# Nanobody substitutions against a DUF3168 domain-containing protein from Bacilli

Target: MDILDMIYNALIADDYINTQASGRIKFYQYPETGDMTGPYIVIDPIDSPTPANFADDTWIKIDYFLQIDVWSNDRKLSEQLADKVRDVMWHQFGFKQTSGPKEYDNGVFRDARRYRGSLYREDFINL

Starting nanobody, numbered sequentially along the chain: QVQLQQSGGGLVQAGGSLRLSCAASGRTDSVLNMGWFRQAPGKEREFVGGIYLIIRRTTYADSVRGRFTISRDDAKATVYLQMNSLKPEDTAVYYCATGKITLDLARLEKYTIWGQGTQVTVSS

Predicted starting complex, target first:
Amino acid sequence: MDILDMIYNALIADDYINTQASGRIKFYQYPETGDMTGPYIVIDPIDSPTPANFADDTWIKIDYFLQIDVWSNDRKLSEQLADKVRDVMWHQFGFKQTSGPKEYDNGVFRDARRYRGSLYREDFINL
Amino acid sequence: QVQLQQSGGGLVQAGGSLRLSCAASGRTDSVLNMGWFRQAPGKEREFVGGIYLIIRRTTYADSVRGRFTISRDDAKATVYLQMNSLKPEDTAVYYCATGKITLDLARLEKYTIWGQGTQVTVSS
Repeated sequence: MDILDMIYNALIADDYINTQASGRIKFYQYPETGDMTGPYIVIDPIDSPTPANFADDTWIKIDYFLQIDVWSNDRKLSEQLADKVRDVMWHQFGFKQTSGPKEYDNGVFRDARRYRGSLYREDFINL
Repeated sequence: QVQLQQSGGGLVQAGGSLRLSCAASGRTDSVLNMGWFRQAPGKEREFVGGIYLIIRRTTYADSVRGRFTISRDDAKATVYLQMNSLKPEDTAVYYCATGKITLDLARLEKYTIWGQGTQVTVSS
């Protein structure tokens, strides 16, 4: 199971995120034909996952760096939803929020937070 | 759809140890948190401990902290409850559960899928 699927599943498992954005969570980009009647979320990997901790005896970790955008026509909703995404990312994955741009364009607010962390590589254990 | 199958349990003397298992099957990729609860006769179901499965962070009720340990199988969605230094007051039916994610693993209302329960009896 890849990291994008894991993050998606964690986000929809949260009641608030699911209530606000169910059916409006996409990978890489949000399609122009997609549902925009409510807030929407884009999960976008910034870098390819990178090997880490090679000096750790039998354990190999993977470093992840990705962005999760929250889009809304309501400024406070975009921040509240992004705060909830941050909490899920920290509690489920141990991924820390870094700085990211906030934008406003043509009535739509974008909260573009970036997340960084490391997980043990499950595929290595199964090889 | 997720199912939880419990194993372990039984009768043990005070001071002894038991290991309970909780194996998830079905759509296990949706199993993110797991909790252990227990219910003694005539009492309400109470939190024992829980785990955030991906990062393996655990938390415990005060009554069992230092005696009980939760862990997960590296390759499987199987969670263990290692119970050491058992006391007669630990006698109960033990349940594993999963459900919605939460910042507080002790929140009973967040658990929507339950194992069948297993009896643990600690004799004095």

Every structure and binding effect described here was predicted by computation, not measured.

## I to K at position 54

This substitution in the nanobody's CDR2 was predicted to weaken binding. I54 had rested against the target's M6, F93 and L119, and with lysine the complex could not be modelled reliably. A charge probably suited that greasy patch poorly.

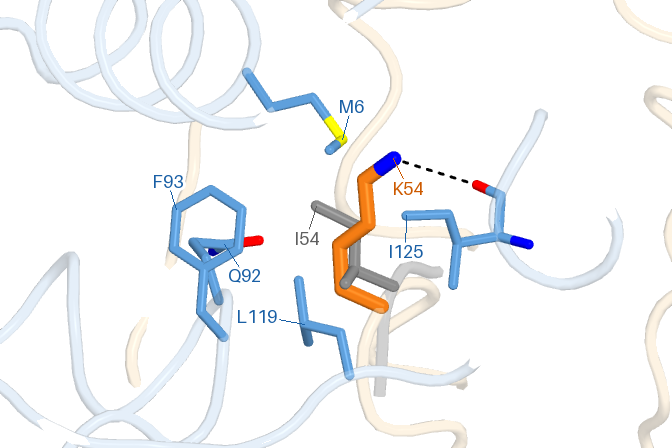
I to K at position 54 near target M6, F93 and L119, with the old side chain gray, the new one orange and target residues blue. These views use one predicted model apiece and draw its polar contacts as dashes; only those that persist from model to model count as bonds in the text.

## L to N at position 32, I to Q at 54, I to N at 55

Computed binding went down, and the mutant's placement became uncertain. L32 in CDR1 had touched target A10, while I55 in CDR2 had met target Q92 and F93. Trading these and I54 for amides plausibly cost hydrophobic contact, though no single change could be blamed.

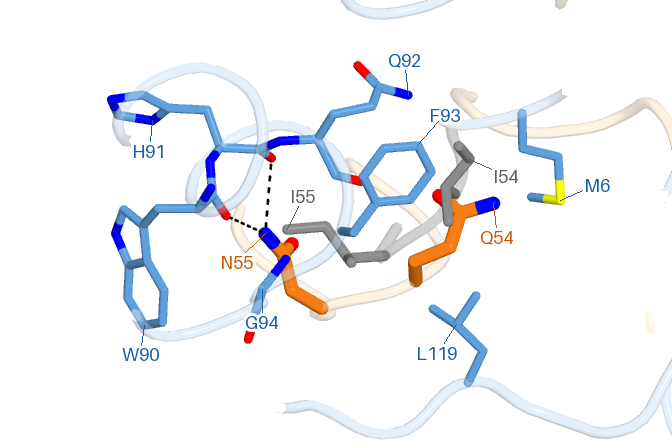
The substitutions at 54 and 55 near target M6, Q92, F93 and L119.

## I to M at position 101

The modelled interaction stayed about the same. Methionine kept this CDR3 residue's contacts with target A13, D14, V88 and Q92, suggesting some tolerance of hydrophobic shape. The nanobody's L32 also reached Q92, but the starting design remained the running best.

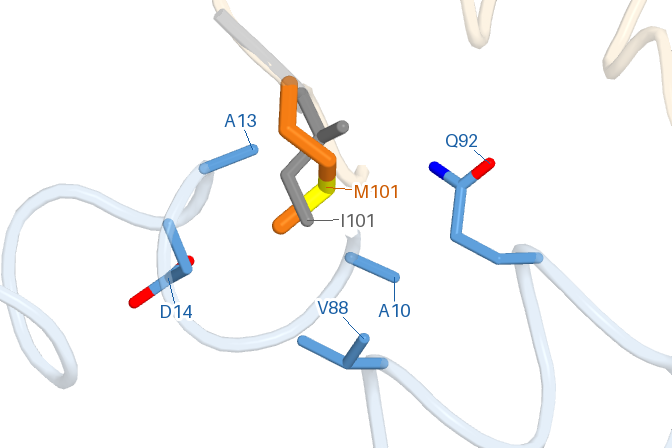
I to M at position 101 beside target A13, D14, V88 and Q92.

## R to G at position 57

The mutant underperformed in silico and had no dependable binding orientation. R57 had only grazed target W90 and H91, so contacts explained little. Glycine may have loosened CDR2.

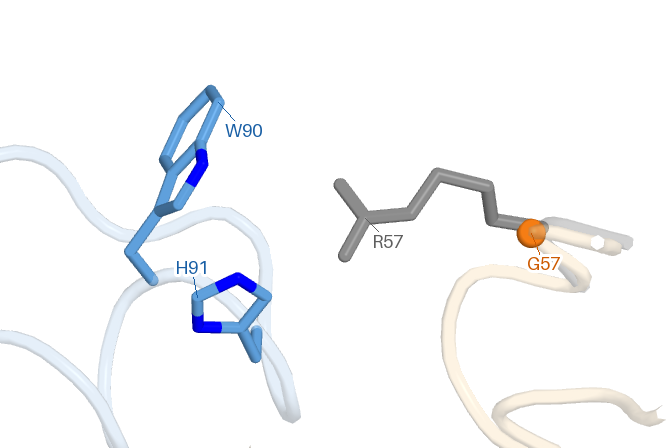
R to G at position 57 near target W90 and H91.

## Y to P at position 52, I to N at 54, R to N at 57

These CDR2 substitutions were predicted to destabilize the complex, leaving its arrangement unclear. They removed the Y52 ring from target H91 and made position 54 polar, and proline could also have distorted the loop.

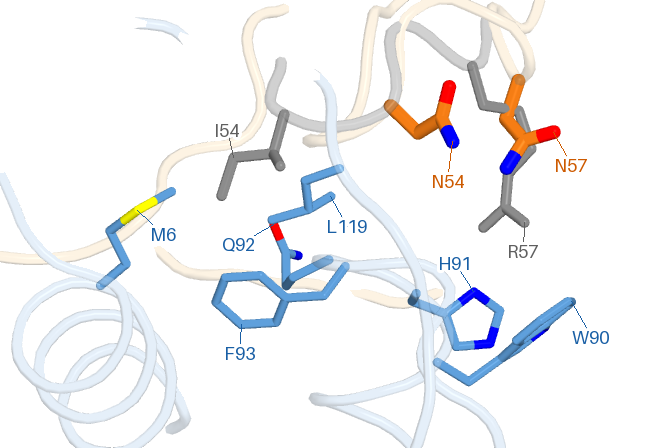
The substitutions at 54 and 57, laid onto the earlier design's pose near target M6, H91 and F93.

## I to L at position 55

The modelled interaction got weaker, with no trustworthy placement. Leucine differs from isoleucine only in branching, so the fit against target Q92 and F93 may have been sensitive to shape.

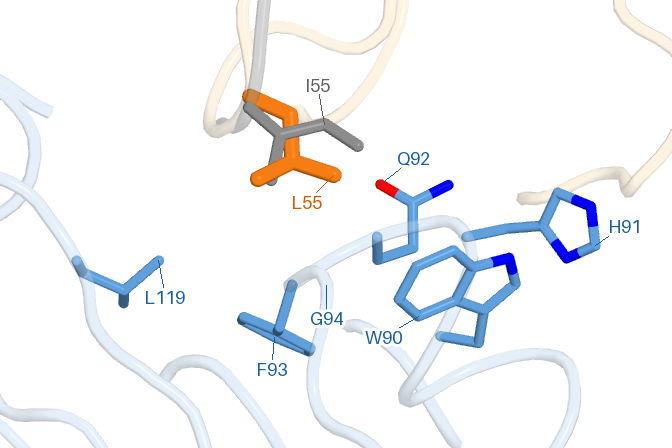
I to L at position 55 beside target Q92 and F93.

## I to Q at position 55

Computed binding went up, making this mutant the running best. Glutamine kept contact with target F93 and hydrogen bonded to the backbone of the helical residues W90 and H91, which isoleucine's side chain cannot do. Those bonds probably explained the gain, perhaps helped by the nanobody's R56 settling against target Y120.

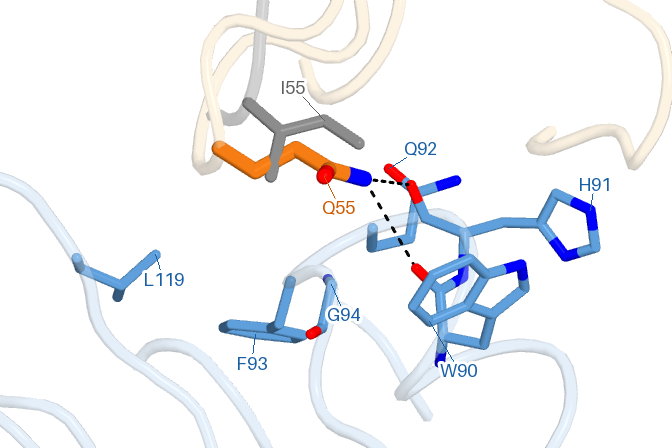
I to Q at position 55 beside target W90, H91 and F93.

## I to V at position 54, R to L at 56, L to R at 103

The mutant was predicted to weaken binding sharply and could not be placed reliably. Valine offered the hydrophobic patch less bulk, R56 had lain along target Y120 and I125, and L103 in CDR3 had touched target D87 and H91. Any of these changes could have mattered.

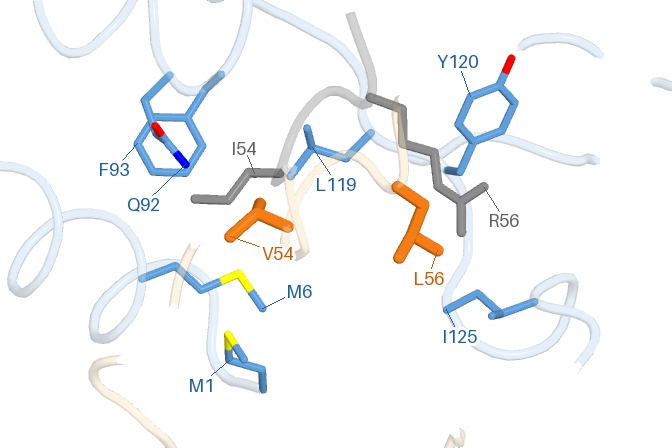
The substitutions at 54 and 56 near target M6, L119, Y120 and I125.

## V to I at position 31, I to L at 101, L to A at 103

This combination outperformed in silico and became the running best. Position 31 in CDR1 made no lasting target contact either way, and L101 kept isoleucine's partners. A103 retained target H91 but gave up D87, and the nanobody's N33 lost its hydrogen bond to target Q92. The contacts did not explain the gain.

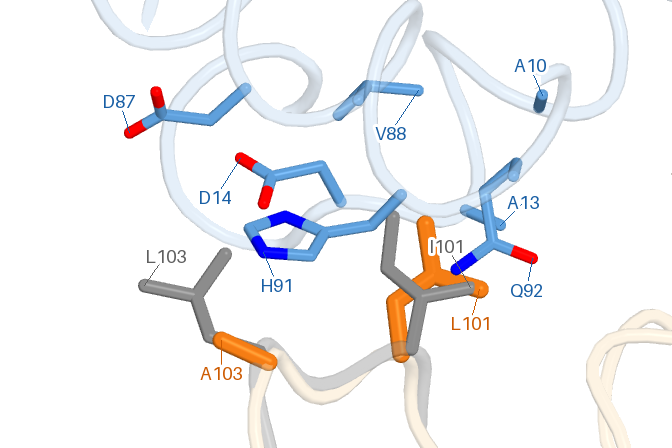
The substitutions at 101 and 103 near target A13, D87, V88 and H91.

## Y to T at position 52, R to N at 56, T to Q at 102

Computed binding fell steeply, and the docking became uncertain. T102 in CDR3 had only brushed target Q92. The likelier costs were losing the Y52 ring against target H91, or R56, which now touched target Y120 and formed a salt bridge with D123.

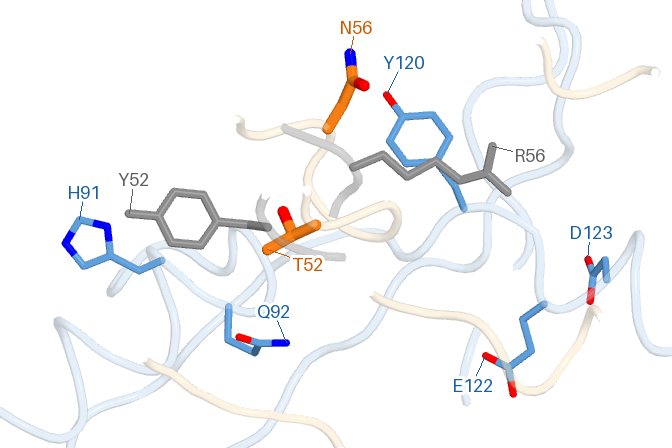
The substitutions at 52 and 56 near target H91, Y120 and D123.

## Q to R at position 55, L to Y at 101, A to P at 103

The modelled interaction got weaker, despite added contacts. R55 hydrogen bonded to the target backbone at W90 and Q92 but lost glutamine's bond to H91. Y101 added hydrogen bonds to target A13, D87 and H91, and P103 still touched H91. Burying larger polar groups may have cost more than these bonds repaid.

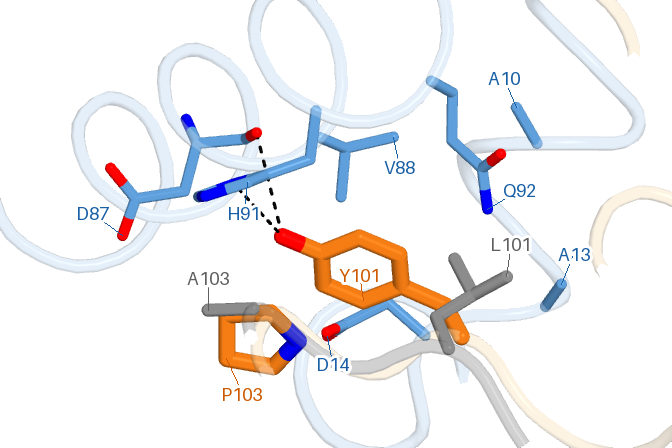
The substitutions at 101 and 103 near target A13, D87 and H91.

## Y to R at position 52, R to G at 57

The pair was predicted to destabilize the complex greatly, and no credible arrangement emerged. A flexible, charged chain replaced the ring against target H91. Glycine at 57 had already been unfavorable alone, so arginine's share was unclear.

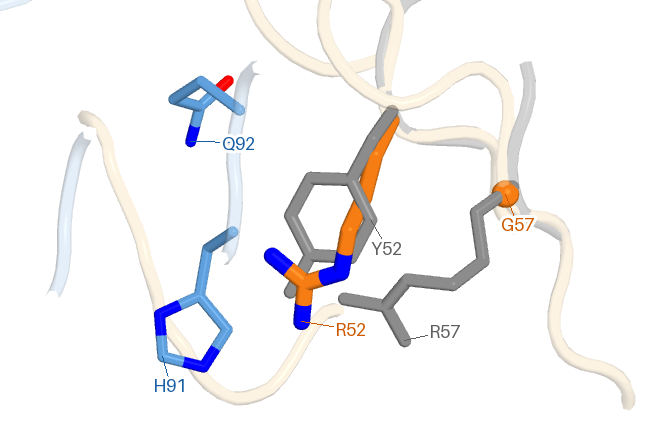
The substitutions at 52 and 57, laid onto the earlier design's pose near target H91 and Q92.

## Y to F at position 52, T to R at 102

This mutant underperformed in silico. F52 kept the contact with target H91, while R102 formed a salt bridge with target D14 but approached the positively charged K84. The nanobody's L32 gained target Q92 and its L53 gained L127. Its L101 made a backbone hydrogen bond to Q92 but lost A13, D14 and V88. That loss and the charge repulsion may have outweighed the gains.

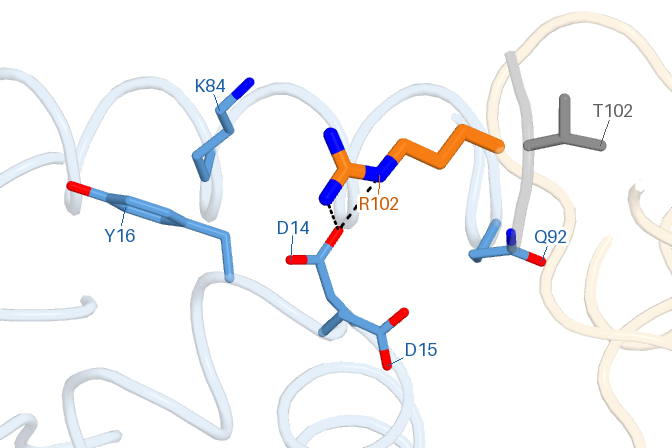
T to R at position 102 near target D14 and K84.

## Y to R at position 52, R to D at 56, R to K at 57

Computed binding dropped heavily, with no convincing placement. Position 52 again lost its ring, and aspartate put a negative charge where R56 had paired with target D123, probably inviting repulsion. The conservative change at 57 could not be judged separately.

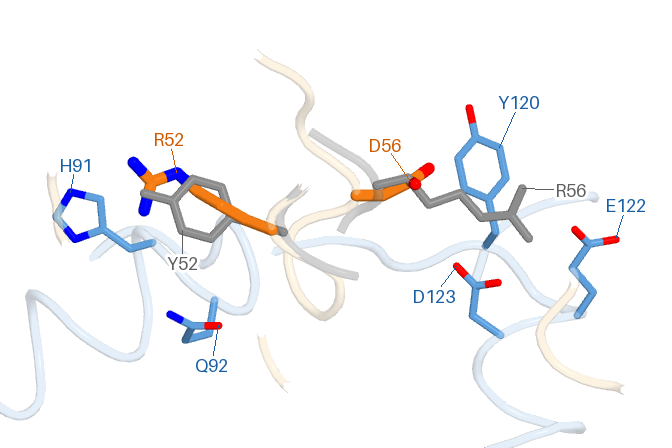
The substitutions at 52 and 56, laid onto the earlier design's pose near target H91, E122 and D123.

## L to F at position 32, E to D at 109

The mutant was predicted to strengthen binding greatly and became the running best. Where leucine had touched target A10, phenylalanine spread across N9, A10 and A13, whose small alanines leave room for a ring along the helix. Position 109 in CDR3 made no persistent target contact before or after, so F32 was the likelier cause, although it was never tested alone.

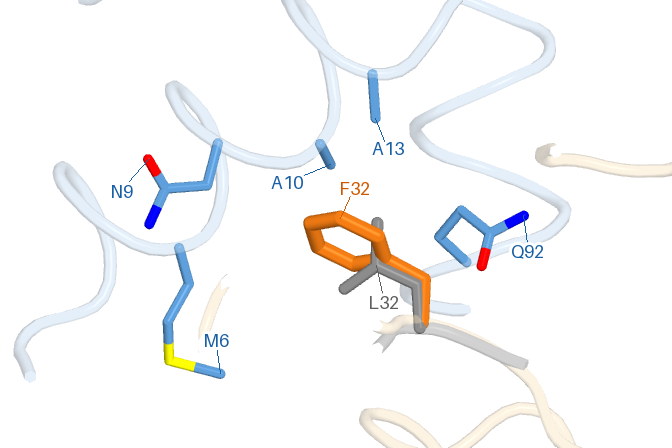
L to F at position 32 beside target N9, A10 and A13.

## D to E at position 29, F to Y at 32, I to L at 54

The modelled interaction got much weaker, and the nanobody shifted. E29 in CDR1 left target M1 and only skimmed E122 and N126. Y32 abandoned N9, A10 and A13 for M6 and a hydrogen bond to E122. L54 lost target F93 while gaining M1, I125 and a backbone bond to Y120. The nanobody's Q55 lost target Q92, and its L101 gained A10. These conservative substitutions apparently combined to favor a poorer fit.

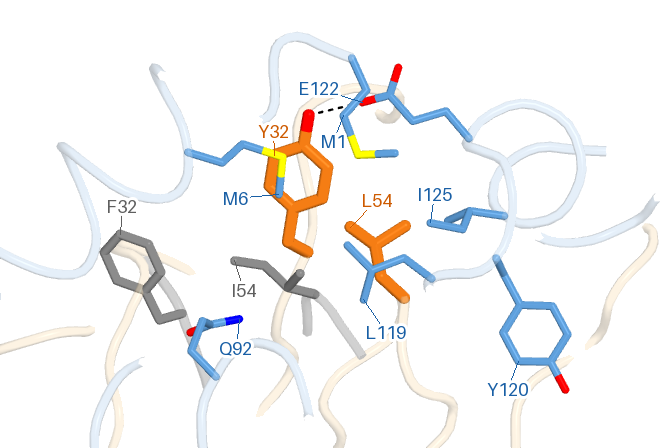
The substitutions at 32 and 54 near target M6, L119, Y120 and E122.

## I to N at position 54, R to K at 56

This pair underperformed badly in silico and could not be docked with confidence. Asparagine made position 54 polar again. Lysine kept the charge but may not have reproduced R56's contacts with target Y120 and I125 or its salt bridge, by now with E122.

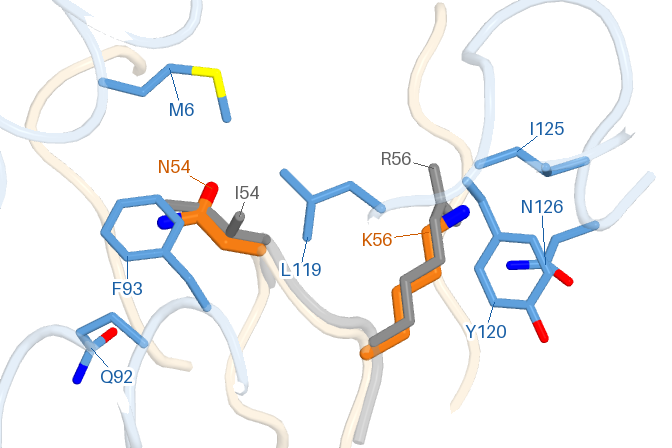
The substitutions at 54 and 56 near target M6, F93, Y120 and I125.

## The resulting nanobody

The best design carried I31, F32, Q55, L101, A103 and D109. It far outperformed the start in silico, with a confidently modelled interface.

Final sequence: QVQLQQSGGGLVQAGGSLRLSCAASGRTDSIFNMGWFRQAPGKEREFVGGIYLIQRRTTYADSVRGRFTISRDDAKATVYLQMNSLKPEDTAVYYCATGKLTADLARLDKYTIWGQGTQVTVSS

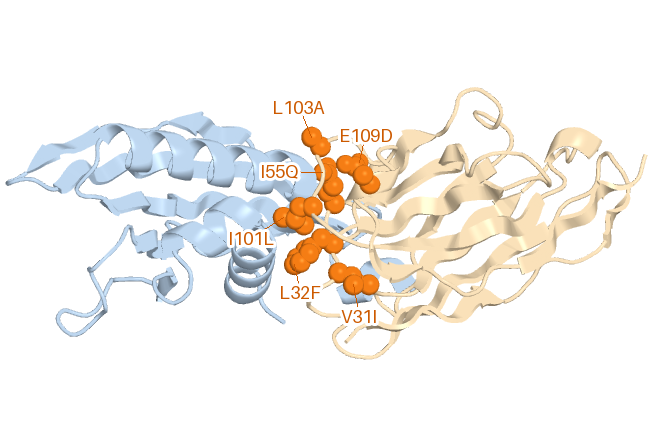
The whole final complex, with the target pale blue, the nanobody pale orange and side chains differing from the start as orange spheres.

## What the target wants from a binder

The predictions favored hydrophobic side chains at three nanobody positions: phenylalanine at 32 over target N9, A10 and A13, isoleucine at 54 against M6, F93 and L119, and a flexible or branched residue such as leucine at 101 beside A13 and V88.

Around these, they favored glutamine at 55 bonding to the target's H91 backbone, tyrosine at 52 against H91, and arginine at 56 along Y120 near E122 and D123. Alanine sufficed at 103. Nanobody K100 paired with target D15, and framework D74 hydrogen bonded to N126, but neither was varied.

Lysine at 54, leucine at 55 and glycine at 57 were each disfavored alone. Every mutant that replaced Y52, I54 or R56 also lost computed binding, though mostly in combinations that obscured the cause. Extra hydrogen bonds or salt bridges did not guarantee a predicted gain, particularly when existing hydrophobic contacts were displaced.